Target, ribonuclease H from Eubacteriales: MGKVMLFTDGAARGNPDGPGGYGAVLQFTDSTGTLHEKELSAGYVRTTNNRMELMAAIAGLEALNRPCEVELYSDSKYLTDAFNQGWIDKWVENNWKRKTGPVKNIDLWERLLRAKNPHRVKFCWVKGHAGHPLNERCDKLATSAADGDNLLVDEGVTEGL

Starting binder, a 63-residue miniprotein: PREELVEEIKEVVMEIGENKGDVEIEFEDDTIRVRLKLPGDSDEELFKEVKDEIIDVVEEYLA

Predicted structure:
């Protein structure tokens, strides 16, 4: 199983009344010691920060062609705690409901679970804006996409509210 | 128990705060102290929304 590092970040200007974007960087070192990278990004007309954090992870995992061992780095505790503190398992068991109401962003959580399924994924929280070059690259990819001209429609953003 | 309450408070803070909030929870005798950290001078409406949801969670736990 190949080992991949995936760095992610999301950005939003209005949550949800403004554009947003995600950025991701995949890194894989082959058997000869050569580093391979792939950058992913997309911008959205109207979206939220949490949805863009989820989309960065989804896009990175969906880009993998084979089962991989993935170290996923995110500054989103919304994402990392869901897996590391067992929130996701509880939500799935309870049909995406809490005592106080339905979980938000179910469409993207389900897509993330499908994208993750073929792989072994470790979610690693990192402190944002701590000067890490790959975290800063993902932030720039995300903000550039959000400010760009080729914005997509986030059809699920109403459900995320 | 207390762990379930703590985790649900964290869930709703991260959800509503769009990953920009943080929370510390302490239990002192009969008191639950929740310290909510939001960036800068965050919107008063956002703070009130997060506070109200935390109260709802605590009330459900105590019922």
């Amino acid at each position: 199983m190949g080992k991949v590092m995936l760095f992610t970040d999301g950005a939003a200007r209005g949550n949800p009344d403004g554009p947003g974007g995600y950025g991701a960087v995949l890194q894989f070192t082959d058997s000869t010691g050569t580093l391979h990278e792939k950058e992913l990004s997309a911008g959205y007309v109207r979206t939220t920060n949490n949805r863009m954090e989820l989309m960065a992870a989804i896009a990175g995992l969906e880009a993998l062609n084979r089962p991989c061992e993935v170290e996923l780095y995110s500054d989103s505790k919304y994402l990392t705690d869901a897996f590391n503190q067992g929130w996701i398992d509880k939500w799935v068991e309870n049909n995406w409901k809490r005592k106080t109401g339905p979980v938000k962003n179910i469409d993207l959580w389900e897509r993330l679970l499908r994208a993750k399924n073929p792989h072994r994924v470790k979610f690693c929280w990192v402190k944002g804006h701590a000067g890490h070059p790959l975290n800063e690259r993902c932030d720039k990819l995300a903000t550039s996409a959000a400010d760009g001209d080729n914005l997509l429609v986030d059809e699920g953003v109403t459900e995320g509210l | 128990p207390r762990e379930e309450l703590v985790e649900e408070i964290k869930e709703v803070v991260m959800e509503i705060g769009e990953n920009k909030g943080d929370v510390e929870i302490e239990f002192e005798d009969d008191t639950i102290r929740v310290r909510l950290k939001l960036p800068g001078d965050s919107d008063e409406e956002l703070f009130k929304e997060v506070k109200d949801e935390i109260i709802d969670v605590v009330e459900e736990y105590l019922a």

The site on the target combines an aromatic patch (Tyr78, Trp87, Trp91), a basic loop (Arg98, Lys99, Thr100, Lys104) and a polar corner (Asn15, Thr48, Asn49, Asn50). The binder meets it with its first helix, the following loop and part of its second helix. Every structure and binding outcome here is computed rather than measured. Each mutant is compared with the parent sequence, meaning the best design up to that point.

## Mutant 1: Glu11→Met

Binder Glu11, in the first helix, lies against target Trp87 and Trp91, hydrogen bonds to the latter, and forms salt bridges with Lys90 and Arg98. The Met variant is predicted to bind about as well as the parent sequence, which stays. Methionine keeps both tryptophan contacts and adds target Tyr78, so hydrophobic packing may compensate for the lost polar bonds.

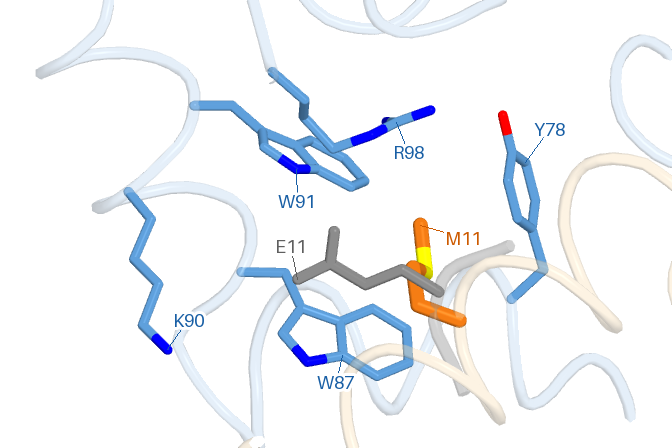
Glu11→Met beside target Tyr78, Trp87, Trp91 and Arg98, with the old side chain gray, the new one orange and target residues blue. In every panel, a dashed line is a polar contact in that particular model; the text goes by what most predictions agree on, which may be fewer bonds.

## Mutant 2: Val12→Asp, Asn19→Leu

Binder Val12 grazes target Arg98, while Asn19, in the loop, hydrogen bonds to the backbone of target Asp75, Lys77 and Tyr78. After these mutations, the binder is predicted to hold on more loosely than the parent sequence. No reliable pose emerges. Leucine's side chain cannot make those hydrogen bonds, but either change could be responsible.

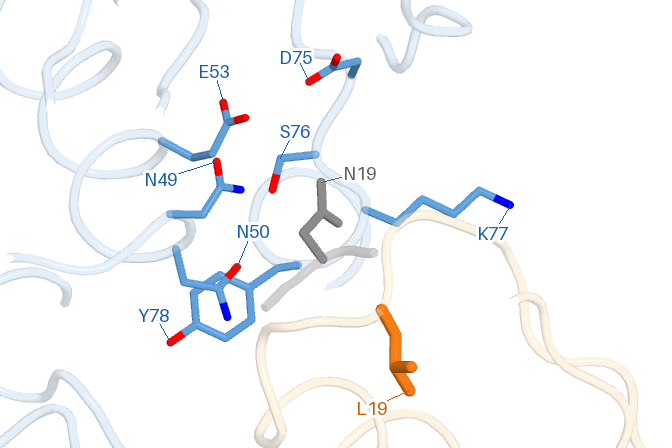
Asn19→Leu, laid onto the parent's pose, near target Asp75, Ser76, Lys77 and Tyr78.

## Mutant 3: Met14→Tyr

Binder Met14, in the first helix, rests on target Tyr78 and Trp87 and makes a backbone hydrogen bond to Asn50. This mutant is predicted to bind more strongly and becomes the parent sequence. Tyrosine keeps those contacts and also reaches target Lys77. Its broad ring probably covers the aromatic patch better than a flexible methionine does.

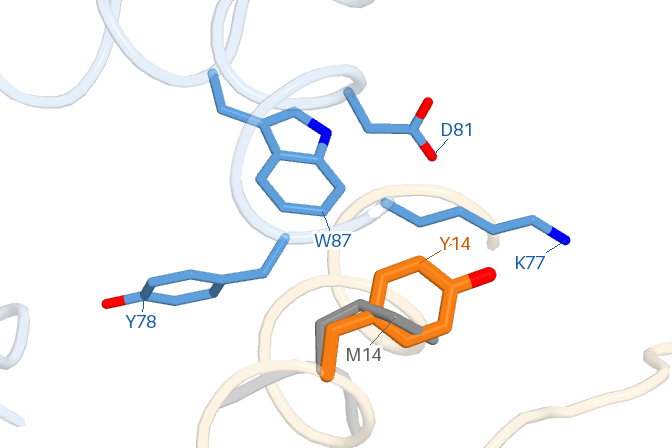
Met14→Tyr with target Lys77, Tyr78, Asp81 and Trp87.

## Mutant 4: Glu18→Arg, Glu60→Asp

Binder Glu18, in the loop, touches target Asn15 and hydrogen bonds to Thr48, Asn49 and Asn50. Glu60, in the second helix, contacts target Lys99. The pair is dropped, as its predicted binding is worse. Arg18 engages only target Asn15, and Asp60 scarcely reaches Lys99. Losing the hydrogen bond network in the polar corner is the likelier cost.

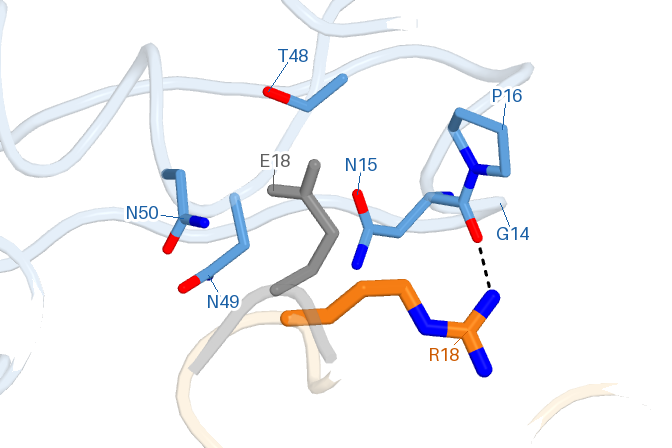
Glu18→Arg with target Asn15, Thr48, Asn49 and Asn50.

## Mutant 5: Glu8→Asp, Glu11→Asp, Glu15→Arg

On the binder's first helix, Glu8 brushes target Lys90 and Glu11 contacts both tryptophans and Arg98. Glu15 also pairs with target Arg98, lies against Tyr78 and Lys104, and makes backbone-mediated hydrogen bonds with Asn50 and Lys104. The variant is expected to bind far less avidly than the parent sequence, and it has no dependable pose. Arg15 may be repelled by the basic loop, though the two shortened acids could contribute.

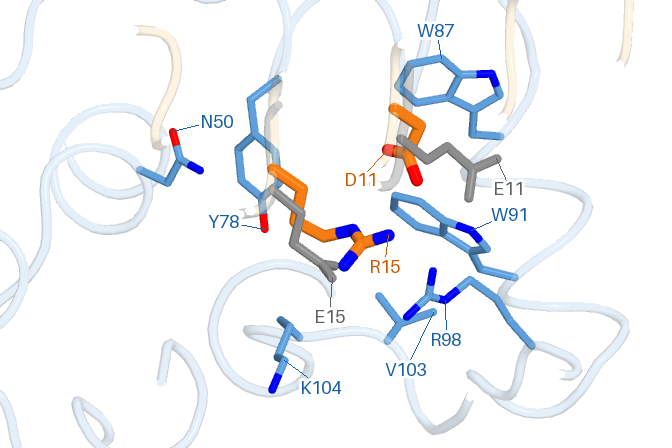
Glu15→Arg and Glu11→Asp with target Tyr78, Trp87, Trp91, Arg98 and Lys104.

## Mutant 6: Glu15→Lys

Here only binder Glu15 changes, the residue that sits by target Arg98 and Lys104. With lysine there, the binder is expected to hold on far more loosely, and the model cannot place it with confidence. This one substitution is enough, probably because it replaces a salt bridge with a positive charge among positive neighbors.

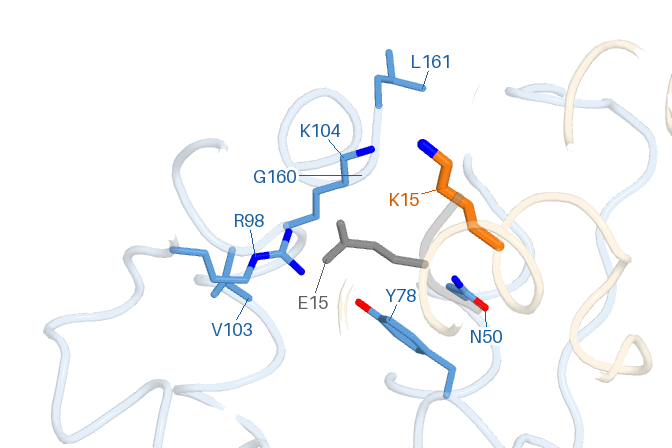
Glu15→Lys with target Asn50, Tyr78, Arg98 and Lys104.

## Mutant 7: Glu7→Asn, Glu11→Pro, Ile16→Thr

Binder Glu7 hydrogen bonds to target Trp87 and sits by Gln85 and the like-charged Asp81. Glu11 spans the tryptophans and Arg98, and Ile16 has no stable target contact. This binder is predicted to bind much more weakly than the parent sequence, with no clear pose. Proline may distort the first helix, and threonine may weaken the binder's own packing.

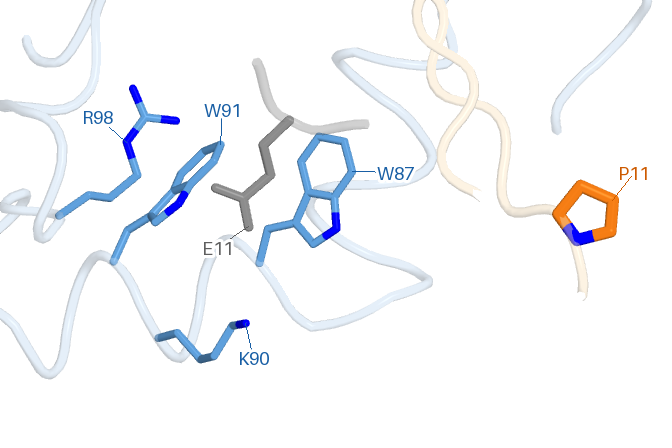
Glu11→Pro, laid onto the parent's pose, with target Trp87, Lys90, Trp91 and Arg98.

## Mutant 8: Glu18→Gln, Gly21→Ala, Asp56→Phe

Binder Glu18 bonds into the polar corner, Gly21 in the loop makes no lasting contact, and Asp56 in the second helix skims target Thr100. The variant is a keeper, with better predicted binding, and all three mutations enter the parent sequence. Gln18 retains target Asn15 and Asn50, Ala21 stays clear of the target, and Phe56 settles against Thr100. Binder Glu8 also gains a salt bridge to target Arg98. The new nonpolar packing plausibly helps, but no mutation can be credited individually.

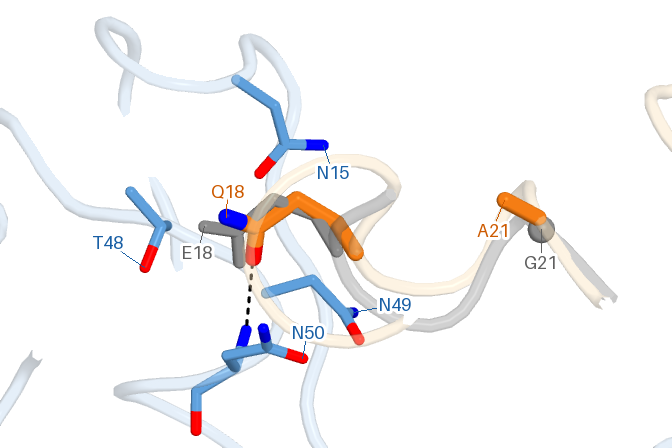
Glu18→Gln and Gly21→Ala with target Asn15, Thr48, Asn49 and Asn50.

## Mutant 9: Glu8→Met, Asp22→Thr

Binder Glu8 now pairs with target Arg98 and hydrogen bonds to Thr100. Asp22, in the first strand, forms a salt bridge with target Lys77. The variant is predicted to bind far less avidly than the parent sequence, and its placement is uncertain. Removing two acids that face basic residues may be the cause, though their shares cannot be separated.

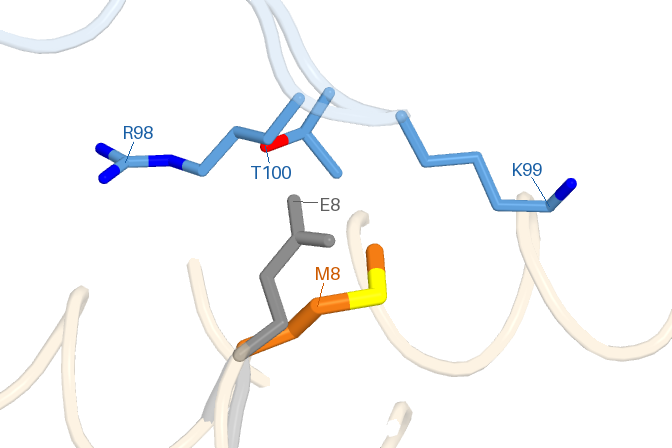
Glu8→Met, laid onto the parent's pose, with target Arg98, Lys99 and Thr100.

## Mutant 10: Glu8→Tyr, Glu15→Ile, Tyr61→Asn

Binder Glu8 and Glu15 both pair with target Arg98, and Tyr61 in the second helix leans on target Lys99. After these mutations, the predicted hold is far looser than the parent's, and no trustworthy pose appears. Neither tyrosine nor isoleucine can offset the loop's positive charge, which may explain much of the loss.

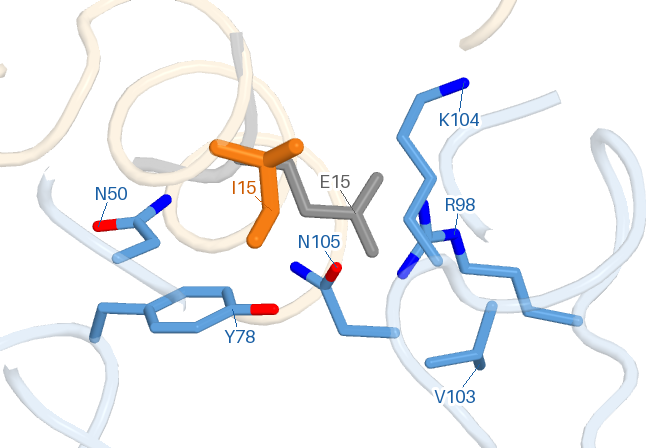
Glu15→Ile, laid onto the parent's pose, with target Tyr78, Arg98 and Lys104.

## Mutant 11: Glu8→Met, Glu15→Asp, Phe56→Tyr

The same two binder glutamates face target Arg98, while Phe56 covers target Thr100. This mutant is computed to bind far more weakly than the parent sequence. The pose shifts: Asp15 moves to target Asn15, Asn49 and Asn50, Met8 touches Arg98 and Thr100 without a salt bridge, and Tyr56 loses steady contact. Aspartate keeps the charge at 15 but may be too short for glutamate's role.

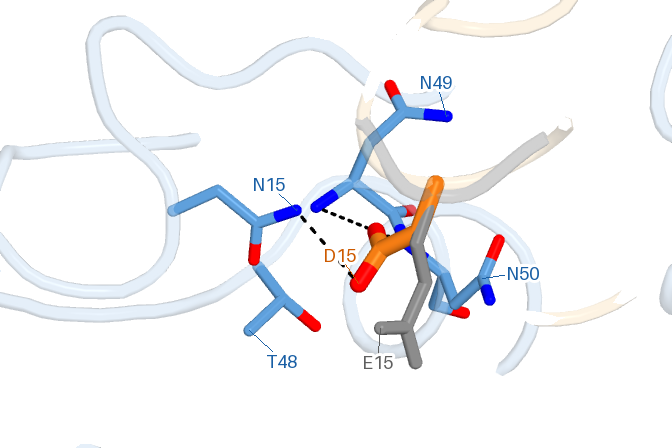
Glu15→Asp, with the old binder laid onto the new pose, near target Asn15, Thr48, Asn49 and Asn50.

## Mutant 12: Glu7→Asn

Binder Glu7 hydrogen bonds to target Trp87. The prediction for Asn is no gain and no loss, so the parent sequence stands. Asparagine preserves that bond and lies against the ring, suggesting that charge is unnecessary here. It also makes Pro11 and Thr16 the stronger suspects in mutant 7.

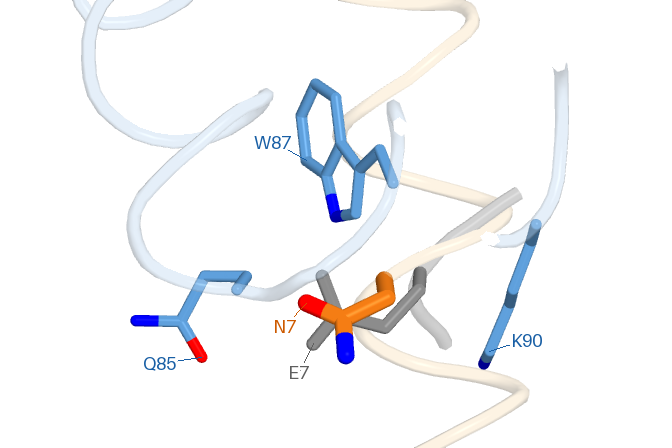
Glu7→Asn with target Gln85, Trp87 and Lys90.

## Mutant 13: Glu11→Asn, Glu15→Asp

Binder Glu11 reaches target Trp87, Trp91 and Arg98, and Glu15 reaches Asn50, Tyr78, Arg98 and Lys104. The variant is predicted to bind less avidly than the parent sequence. Asn11 loses target Trp91, Asp15 retains only Lys104, and neither forms a salt bridge with Arg98. Both side chains are one carbon shorter, so reach seems to matter.

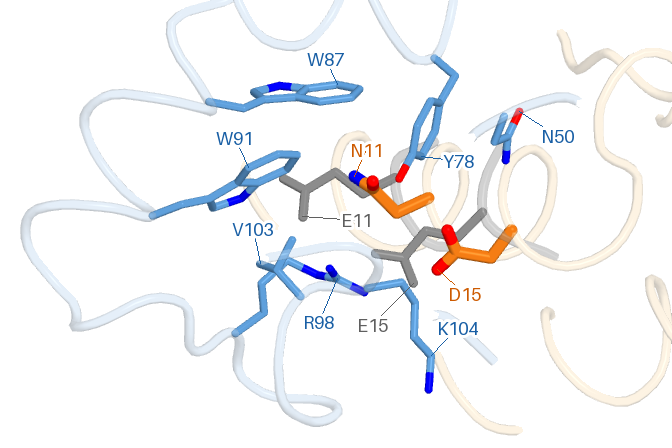
Glu15→Asp and Glu11→Asn with target Tyr78, Trp87, Trp91, Arg98 and Lys104.

## Mutant 14: Glu8→Asp, Glu45→Ala, Tyr61→Phe

Binder Glu8 engages target Arg98 and Thr100, Glu45 in the second helix has no regular partner on the target, and Tyr61 touches Lys99. After these mutations, the binder is expected to hold on about as tightly as the parent sequence, which is retained. Asp8 pairs with target Lys90 instead, while Ala45 and Phe61 make no steady contact. An acid at 8 can apparently switch basic partners.

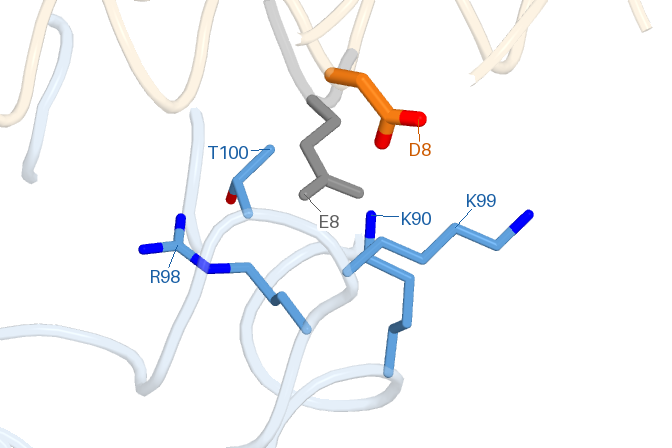
Glu8→Asp with target Lys90, Arg98, Lys99 and Thr100.

## Mutant 15: Lys10→Ile, Phe56→Tyr

Binder Lys10, in the first helix, lies on target Trp87, and Phe56 lies on Thr100. This binder is predicted to bind more weakly than the parent sequence. Ile10 adds target Lys77, but the pose shifts, binder Glu11 leaves target Trp87, and Tyr56 comes off Thr100. As in mutant 11, the added hydroxyl may suit that spot poorly, though it is never tested alone.

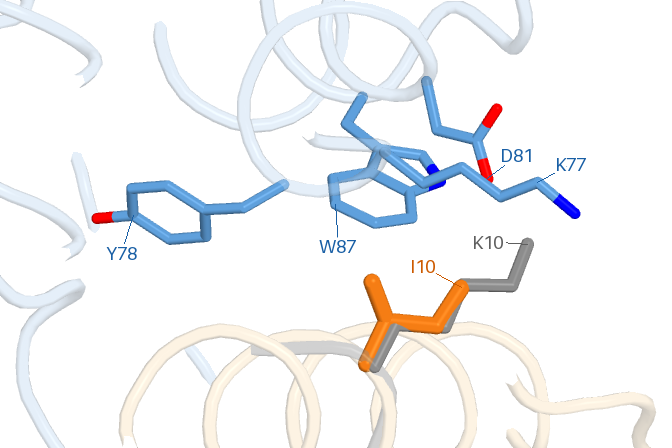
Lys10→Ile, with the old binder laid onto the new pose, near target Lys77, Tyr78, Asp81 and Trp87.

## Mutant 16: Asn19→Gly, Val57→Leu

Binder Asn19 by now contacts only target Asn49, and Val57 in the second helix touches Thr100. The pair is kept as the new parent sequence, since predicted binding improves. Gly19 just grazes target Asn49 and Asn50, Leu57 stays on Thr100, and binder Glu8 trades target Arg98 for Lys99. Glycine may relax the loop, or leucine may fit more snugly, but the contacts do not settle it.

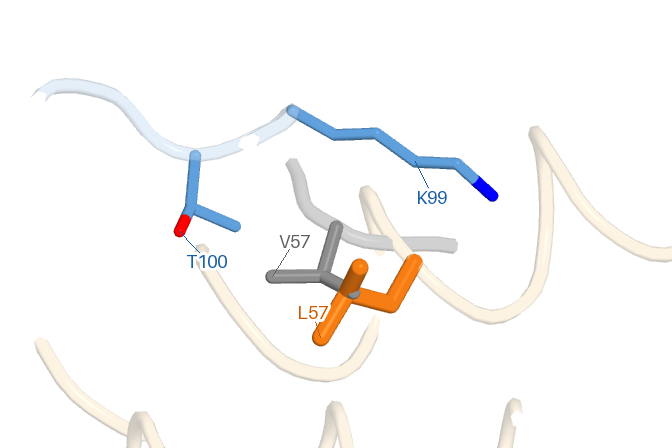
Val57→Leu with target Lys99 and Thr100.

## Mutant 17: Glu11→Pro, Glu53→Lys

Binder Glu11 bonds to target Trp91 and Arg98, and Glu53 in the second helix rests against target Thr100. The variant is expected to bind less avidly than the parent sequence. Pro11 still touches both tryptophans but loses the polar bonds, and Lys53 nearly leaves Thr100. Since Met11 did without those bonds, helix strain or the added positive charge near the basic loop is a better guess.

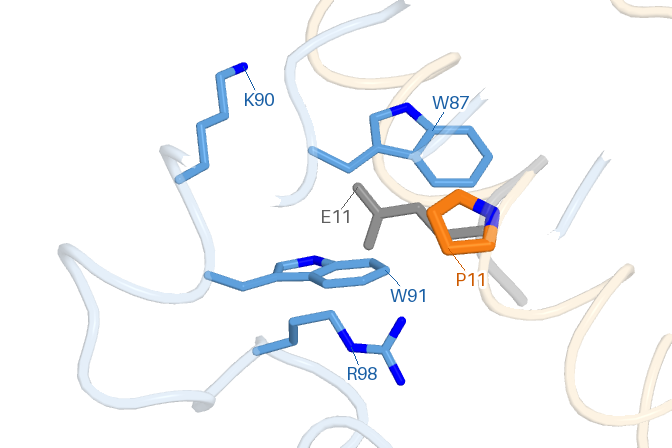
Glu11→Pro with target Trp87, Lys90, Trp91 and Arg98.

## Mutant 18: Ile25→Val, Glu60→Asp

Neither binder Ile25, in the first strand, nor Glu60 has a persistent target contact in this parent. After both mutations, the predicted hold is about as tight as before, and neither is carried forward. Val25 stays off the target, while Asp60 gains a salt bridge to target Lys99, perhaps too exposed to add much. This tolerance also points toward Arg18 as the problem in mutant 4.

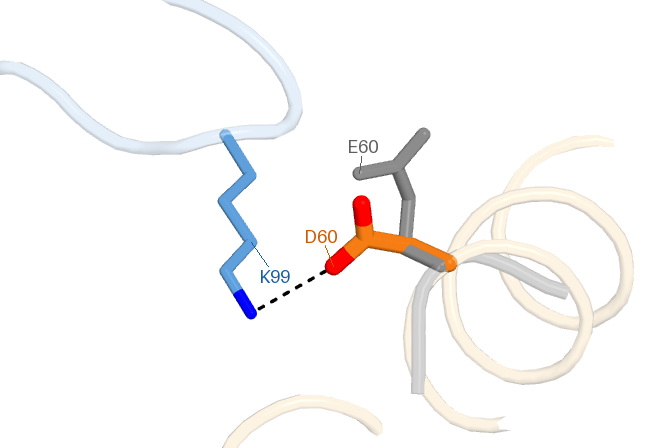
Glu60→Asp with target Lys99.

## What this target favors

The best design is mutant 16: PREELVEEIKEVVYEIGQGKADVEIEFEDDTIRVRLKLPGDSDEELFKEVKDEIIFLVEEYLA

It carries Met14→Tyr, Glu18→Gln, Asn19→Gly, Gly21→Ala, Asp56→Phe and Val57→Leu. Its modelled interface is confident, and it is predicted to bind far better than the starting binder.

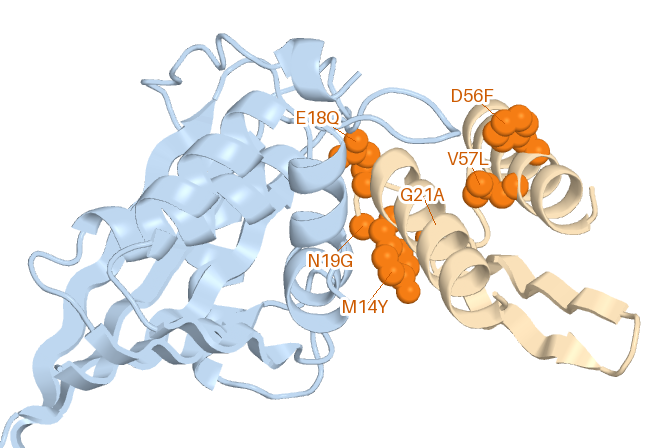
The final complex, with the target pale blue, the binder pale orange and side chains that differ from the start as orange spheres.

The predictions favor a first helix that covers the aromatic patch and offers acids to the basic loop. Binder Tyr14, the only gain traced to a single mutation, covers target Lys77, Tyr78 and Trp87. Position 11 suits a long side chain, Glu or Met, across the tryptophans, and position 7 accepts Glu or Asn as a hydrogen bond partner for Trp87. Position 15 favors glutamate by target Arg98 and Lys104, as every mutant replacing it is predicted to fare worse. Acids at binder positions 8 and 22 also look worth keeping, on less direct evidence.

At the edges, the models favor Gln or Glu at binder position 18 for the polar corner, followed by Gly19, and nonpolar Phe56 and Leu57 against target Thr100. The clearest thing to avoid is a positive charge at 15. Proline or short side chains at 11, Arg18 and Tyr56 also look unfavorable, although each appears only alongside other mutations.